# Fitting a β-sheet to the helices of chorismate mutase

Methionine is greasy, glutamate is charged, and glutamine and asparagine look for hydrogen bonds. One helical face of chorismate mutase from Anoxynatronum presents all of them side by side. A binder here has to cover the nonpolar patches without stranding the polar groups around them.

Target sequence: MNLMSLRGAITVEEDQAEFIDMAMMELMNTLIQQNQLNEDQVVNLIVSATSDLVSRYPSVVVREQLGWNDTAILNVEEKVVIGQLPRCIRVLLTIQTPLTKSELVHVYLREAVKLRPDWQ

The starting binder, a 63-residue miniprotein: QRQIQLRKAVRTNGDDAAAKKAAEEFEKLAEEAKAAGYKVLLLQFTLPLDDGDRIFYFRLTIR

Predicted structure:
Amino acid sequence: MNLMSLRGAITVEEDQAEFIDMAMMELMNTLIQQNQLNEDQVVNLIVSATSDLVSRYPSVVVREQLGWNDTAILNVEEKVVIGQLPRCIRVLLTIQTPLTKSELVHVYLREAVKLRPDWQ
Amino acid sequence: QRQIQLRKAVRTNGDDAAAKKAAEEFEKLAEEAKAAGYKVLLLQFTLPLDDGDRIFYFRLTIR
Repeated sequence: MNLMSLRGAITVEEDQAEFIDMAMMELMNTLIQQNQLNEDQVVNLIVSATSDLVSRYPSVVVREQLGWNDTAILNVEEKVVIGQLPRCIRVLLTIQTPLTKSELVHVYLREAVKLRPDWQ
Repeated sequence: QRQIQLRKAVRTNGDDAAAKKAAEEFEKLAEEAKAAGYKVLLLQFTLPLDDGDRIFYFRLTIR
């Protein structure tokens, strides 16, 4: 078992709680599915959102729908930079996993595919 | 590298019939793509809404 960082990002169609919830569920379920994650592997979850997403903490669905009640979660605001991708949620998970760095699947969805380095 | 993504969100309004049909269609497409030699990822989940309704979400990625 090694400590690893797992990254993901997704964009949200509009600043509305329903759209934020849906986007976060899509991102988290994809990360879980592609990395075979269980909550007990997760040391913490940092969630950022750009300043144009204010209708909902993205972490709400992690507690209420995924039931990750024992995971330390921090919601932060993404730094505002000219040309940044709008309406974007990013996550950084610190996990314990038997997977190697090359086996980890970082997930970039919707318009956030633009944030992925040269690999898809 | 080309990939195909199909996505659908179905609000049920108390009747799951459209969501069940969508699930069957996505599962069939996933199996057909697997049989054709593609890498396939099918994601599906439900999200309860504040008004008591639900959304069923489907995403199929073929590459």

The binder meets the site mainly with its second and third β-strands, which lie against the target helix carrying E18, M22, E26 and Q33. Each round makes one or two substitutions in the best design so far. All structures and outcomes here are predictions from a model, and real molecules may behave differently.

## The second and third strands

Round 1 tries L43Y+Y57K. The binder's L43 rests against the target's N29, while its Y57 lies on M22 and E26 and hydrogen bonds to the latter. Predicted affinity decreases sharply, and the model finds no reliable placement for the binder. Tyrosine may crowd position 43, or lysine may be a poor cover for methionine, but the pair cannot separate these possibilities.

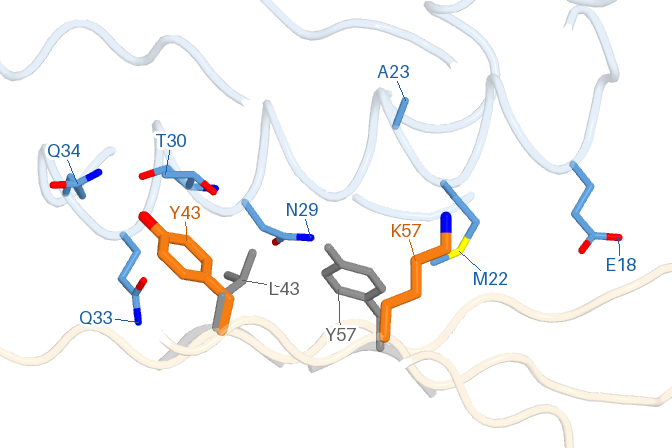
L43Y+Y57K laid onto the earlier pose near target M22, N29 and Q33, with old side chains gray, new ones orange and target residues blue. Here and below, any dashes link polar atoms that lie close in one sampled model; the text follows the consensus of the predictions, so the two can differ.

Round 2 makes P48N+R59K in the starting design. P48 touches the target's Q65, and R59 forms a salt bridge with target E26 and a hydrogen bond with T30. The result is a large decrease in predicted affinity, with no dependable complex. Lysine keeps the charge but lacks arginine's broad guanidinium group, which may be needed to reach both partners. The proline's removal could also contribute.

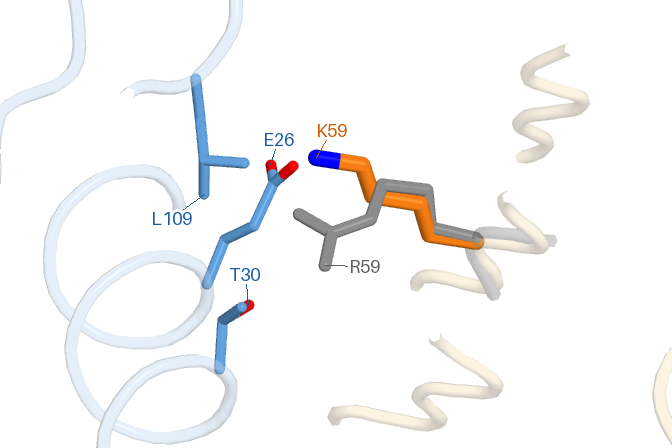
R59K superimposed on the earlier pose, beside target E26 and T30.

In round 3, L43F+I55Y replaces the leucine next to target N29 and the isoleucine that sits on target E18 and M22. Predicted affinity decreases steeply, and the binder's position becomes uncertain. Both substitutions put rings where smaller aliphatic groups were, so crowding at either site is plausible.

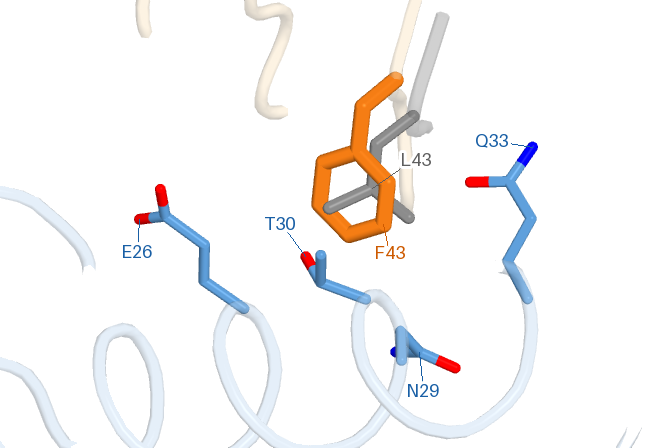
L43F with target E26, N29, T30 and Q33.

Round 4 tests F56P, at a third-strand position with no consistent contact with the target. Here too predicted affinity decreases greatly, and no convincing pose emerges. Contacts do not explain this. Proline lacks a backbone NH and often disturbs strands, so the effect may lie within the binder.

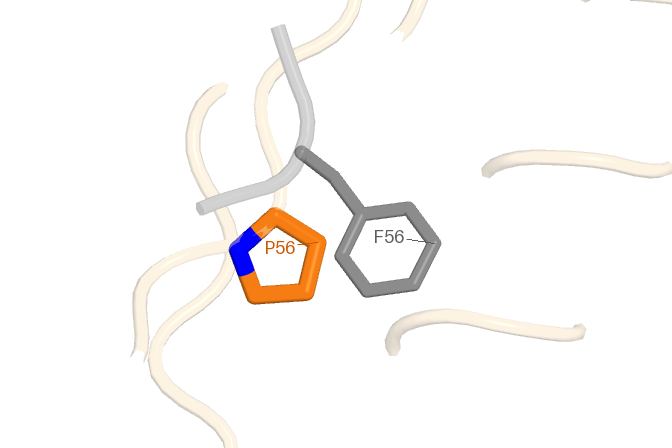
F56P, with no target residue close enough to draw.

## Along the second strand

Round 5 introduces L41Q, where the leucine only grazes the target's Q33 and Q34. Predicted affinity increases substantially, and this becomes the best design so far. Q41 hydrogen bonds to Q34, and the binder's L43 now reaches Q33 as well. An amide can both donate and accept hydrogen bonds, which probably makes it a better neighbor than leucine for these glutamines.

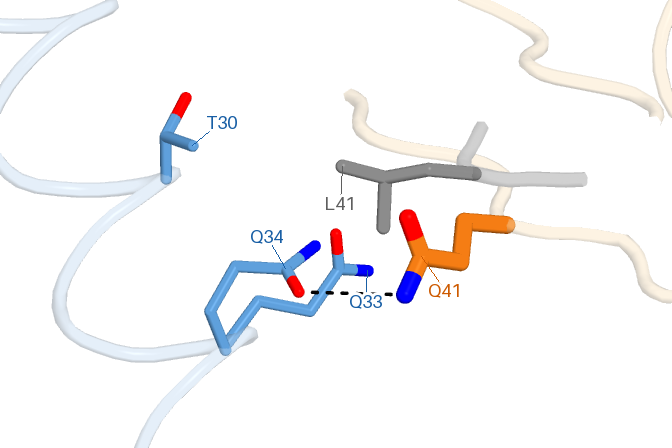
L41Q beside target T30, Q33 and Q34.

Building on that design, round 6 tries Q41R+L47K. Q41 holds the bond to target Q34, and L47 nestles against target D21, M22 and Q65. There is a steep decrease in predicted affinity, and the model cannot settle on a pose. Arginine may not reproduce the amide's bond, and lysine brings a charge next to methionine. Either could be responsible.

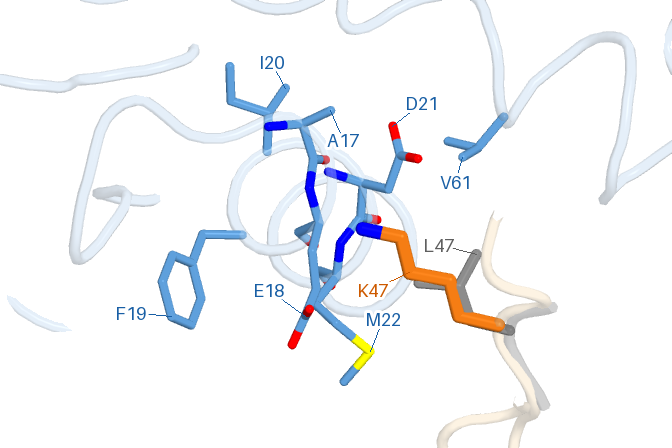
L47K laid onto the earlier pose, near target D21, M22 and V61.

Round 7 pairs Q41F+T46S, replacing the hydrogen bond partner of target Q34 and a threonine that brushes target M25. Predicted affinity decreases. F41 leans on Q34 without a hydrogen bond, and S46 only skims Q65. The binder's L47 picks up M25, but L43 loses Q33 and I55 loses E18. The missing bond is a reasonable suspect, though the serine's share is unknown.

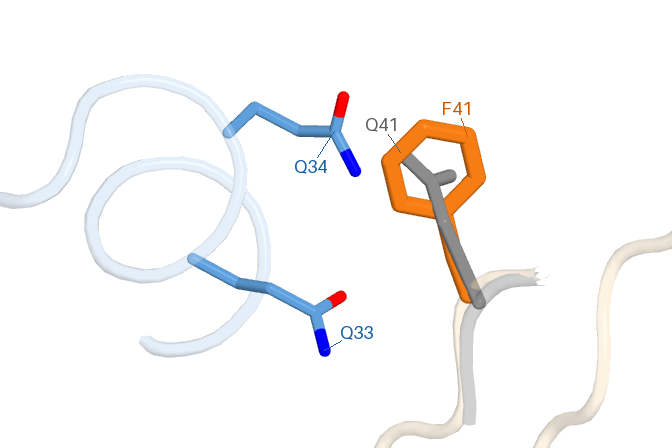
Q41F next to target Q33 and Q34.

Round 8 makes L42D+P48Q. The backbone of L42 hydrogen bonds to the target's Q33, and P48 meets its Q65. Predicted affinity decreases by a wide margin, leaving no trustworthy pose. A backbone bond needs no particular side chain, but aspartate is a poor strand former and might unsettle the backbone that makes it. The glutamine's effect cannot be separated out.

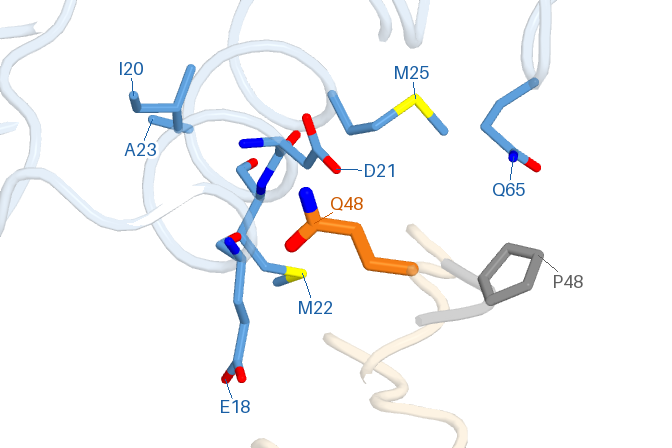
P48Q placed on the earlier pose, near target D21, M25 and Q65.

## Around the methionines

Round 9, F45L+Y57D, changes both rings lying on target M22. F45 also spans target M25, E26 and N29, and Y57 bonds to E26. A large decrease in predicted affinity follows, and the binder has no well-defined position. Leucine offers less surface than phenylalanine, while aspartate would bring a negative charge toward E26. Both could hurt.

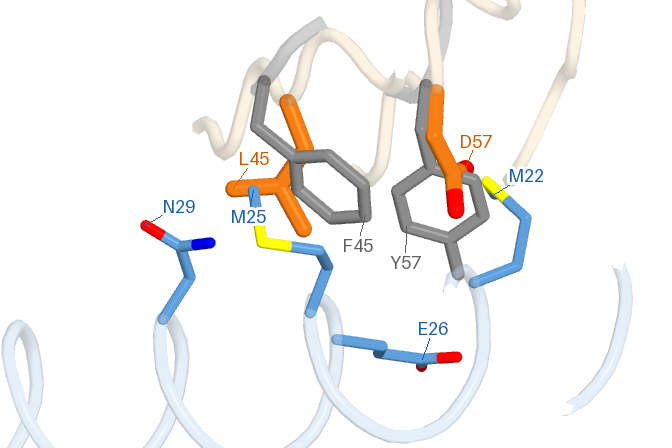
F45L+Y57D overlaid on the earlier pose, with target M22, M25, E26 and N29.

Round 10 combines P48N+F56P, replacing the proline against target Q65 and the phenylalanine with no steady target contact. Predicted affinity increases, and both substitutions join Q41 in the best design so far. N48 stays against Q65 and adds a backbone hydrogen bond to it, while P56 still has no steady partner. The binder's L47 loses Q65, and its D50 comes close to the like-charged target D21.

Replacing proline frees a backbone NH, which may allow the new bond, but neither substitution can be credited alone. Both appeared in poorly scoring variants before Q41 was present, F56P by itself. Their effects evidently depend on the surrounding sequence, in a way the contacts do not explain.

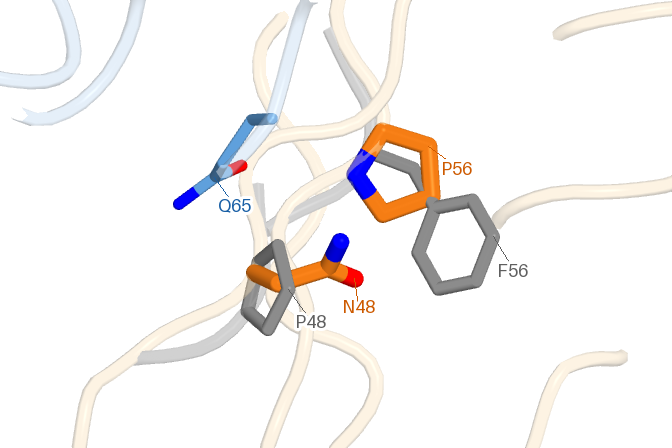
P48N+F56P, shown with target Q65.

Round 11 tests F45E alone, removing the ring that covers target M22, M25, E26 and N29. Predicted affinity decreases drastically, and no credible pose remains. Glutamate would put a charge against the methionines and near another glutamate. Together with round 9, this suggests that position 45 needs a broad nonpolar surface.

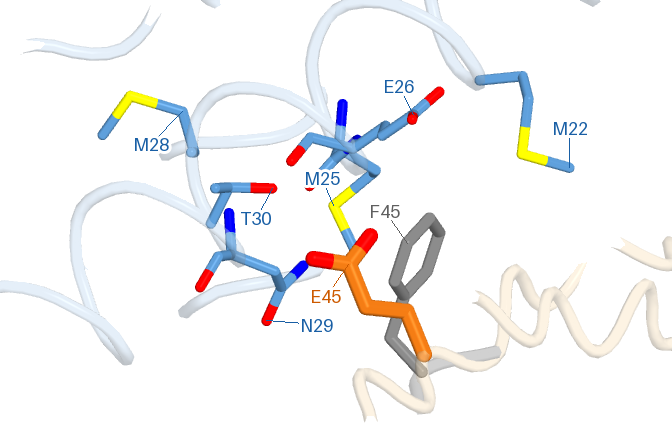
F45E laid onto the earlier pose, among target M22, M25, E26 and N29.

## The flanks of the central helix

Round 12 tries L43H+I55Y. L43 now touches both N29 and Q33 of the target, and I55 lies on its E18 and M22. Predicted affinity decreases heavily, with the binder's placement unresolved. Rings may fit these spots poorly, though I55Y has appeared only alongside a change at 43, so its own cost is unknown.

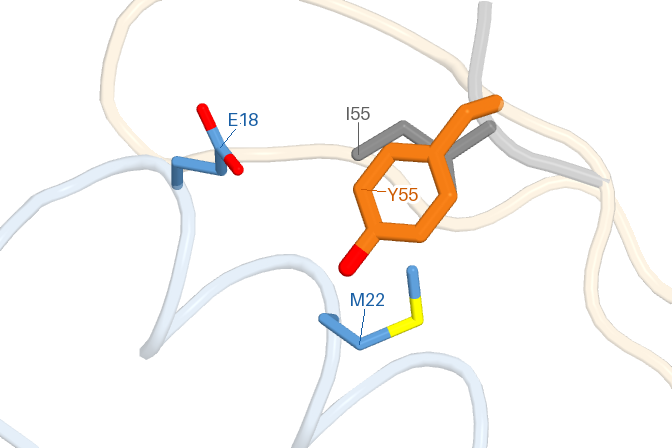
I55Y superimposed on the earlier pose, beside target E18 and M22.

Round 13 isolates L43F, exchanging the leucine on target N29 and Q33 for a larger hydrophobic group. The decrease in predicted affinity is large. This time a pose survives: F43 touches N29 and T30 instead of N29 and Q33, and the binder's Q41 loses its hydrogen bond to Q34. The ring seems to shift the local fit enough to cost a neighbor its partner.

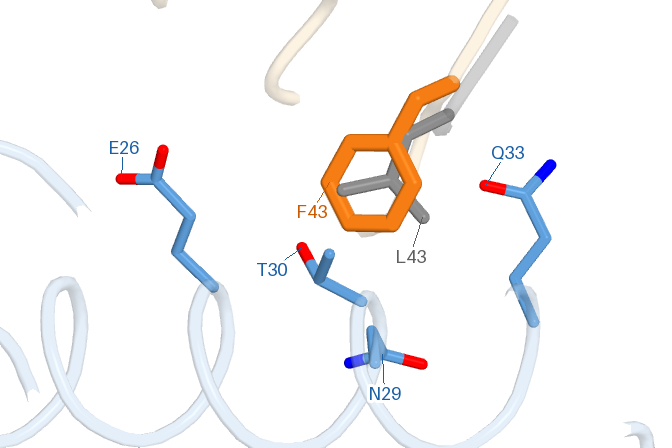
L43F among target E26, N29, T30 and Q33.

In round 14, Y57F removes the hydroxyl from a residue that lies on target M22 and E26 and hydrogen bonds to E26. Predicted affinity is essentially unchanged, and the best design so far keeps its tyrosine. F57 touches the same residues without the bond. The ring therefore seems to matter more than the hydroxyl, perhaps because the binder's R59 already gives E26 a polar partner.

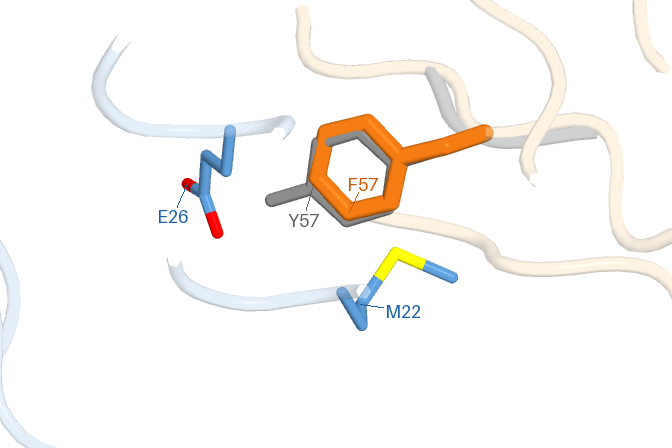
Y57F against target M22 and E26.

Round 15 makes L43Q, putting an amide in place of the leucine that meets target N29 and Q33. Predicted affinity decreases sharply, and the model loses track of the binding mode. The same swap helped at 41, but that leucine hardly touched the target. L43 is properly seated, and its branched, nonpolar shape probably matters even against polar residues.

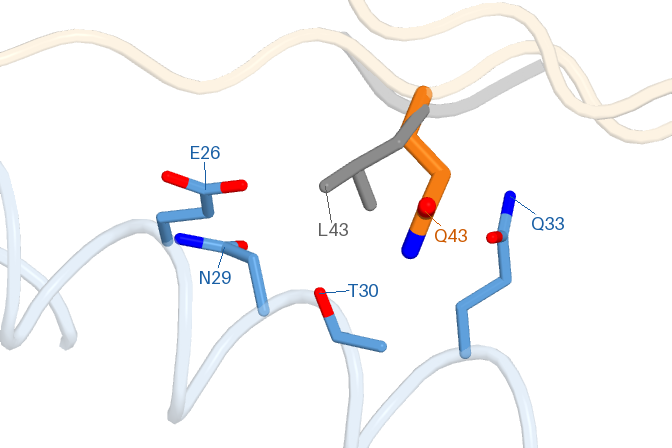
L43Q laid onto the earlier pose, near target N29, T30 and Q33.

## The loop and the neighboring strands

Round 16 tries D50K+Y57W. The binder's D50, in a loop, forms a salt bridge with target R56 while sitting near target D21, and Y57 covers M22 and bonds to E26. Predicted affinity decreases. K50 now faces R56 with a like charge, and W57 touches M22 and E26 without a hydrogen bond. The binder's L47 regains Q65, N48 trades its packing on Q65 for another hydrogen bond, and L49 loses E18. Since the bond from 57 was dispensable in round 14, the reversed charge is a likely cause, although tryptophan's bulk may contribute.

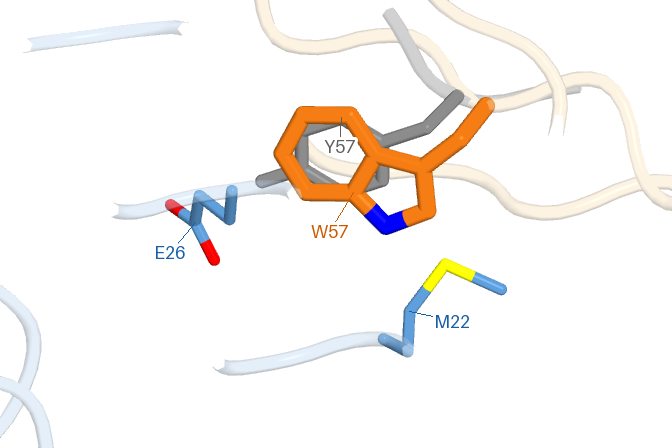
Y57W with target M22 and E26.

Round 17 makes L43N+N48S, altering the leucine on target N29 and Q33 and the asparagine that touches target Q65 and bonds to it through the backbone. Predicted affinity decreases greatly, and no clear pose is found. An amide at 43 was already costly in round 15, so this says little about serine at 48.

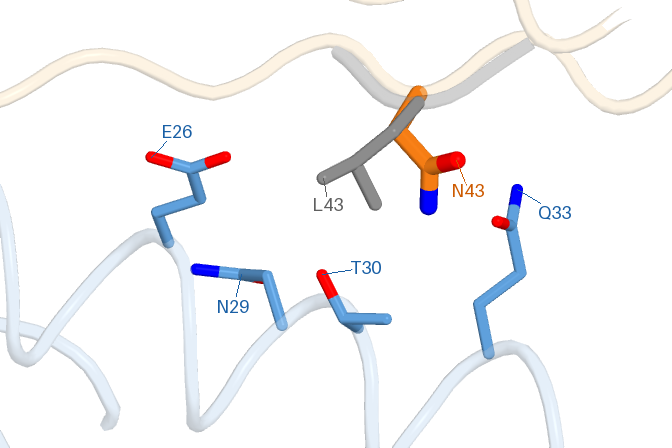
L43N overlaid on the earlier pose, near target N29, T30 and Q33.

Round 18 tests L47K by itself, where the leucine contacts the target's D21 and M22. Predicted affinity shows a large decrease, and the complex is no longer modelled with confidence. Lysine might seem a natural partner for D21, but any attraction apparently fails to repay the loss of leucine's nonpolar cover over M22. This substitution could also account for round 6.

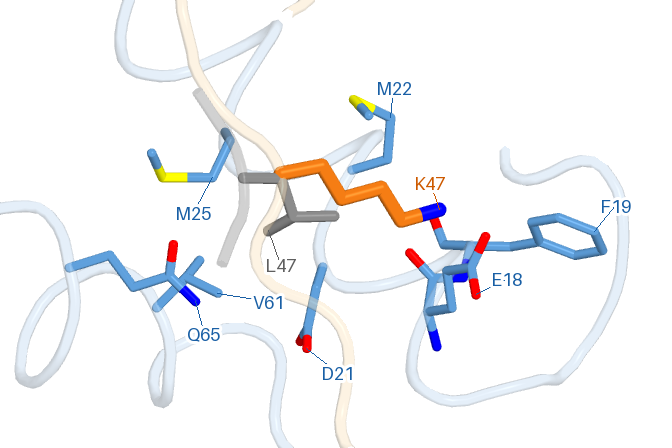
L47K placed on the earlier pose, near target D21, M22, M25 and V61.

Round 19 tries L43Y alone, again replacing the leucine against target N29 and Q33. Predicted affinity decreases steeply, without a reliable pose. Aromatic and polar replacements have both fared badly here, which suggests that the position needs leucine's size as well as its nonpolar character.

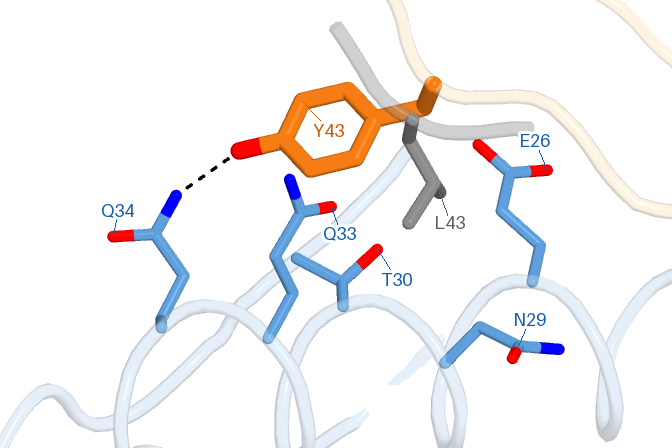
L43Y beside target N29, T30, Q33 and Q34.

## The whole interface

The best design overall comes from round 10 and carries L41Q+P48N+F56P. Its predicted affinity is far higher than that of the start, and its interface is modelled with confidence.

Final sequence: QRQIQLRKAVRTNGDDAAAKKAAEEFEKLAEEAKAAGYKVQLLQFTLNLDDGDRIPYFRLTIR

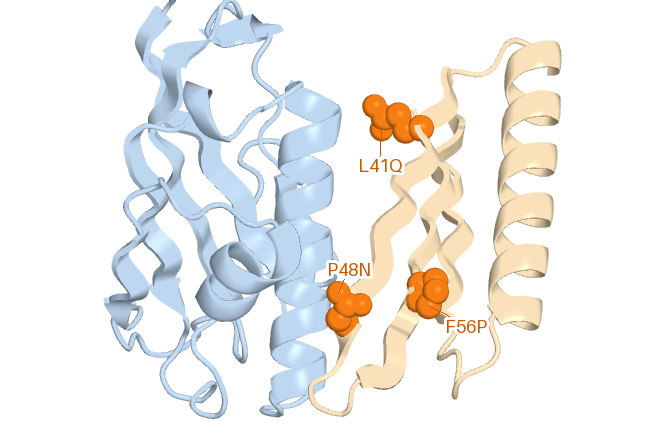
The final complex, with the target pale blue, the binder pale orange and the side chains that differ from the start as orange spheres.

The predictions favor a nonpolar center over the target's M22 and M25. That means a broad ring at binder position 45, leucine at 47, and a ring at 57, where tyrosine and phenylalanine do about equally well. I55 completes this patch, though it was never changed alone. Position 43 favors leucine against target N29 and Q33.

Around that center, the predictions favor matched polar groups. Glutamine at 41, bonding to target Q34, has the clearest support. The best design also bonds through its backbone from L42 to target Q33 and from N48 to target Q65, with N48 supported only in combination with P56. Its R11, D50 and R59 form salt bridges with target E18, R56 and E26, respectively, though none was tested in isolation.

The predictions argue against charges at binder positions 45 and 47, against rings or amides at 43 and, less firmly, against a positive charge at 50 facing the target's R56.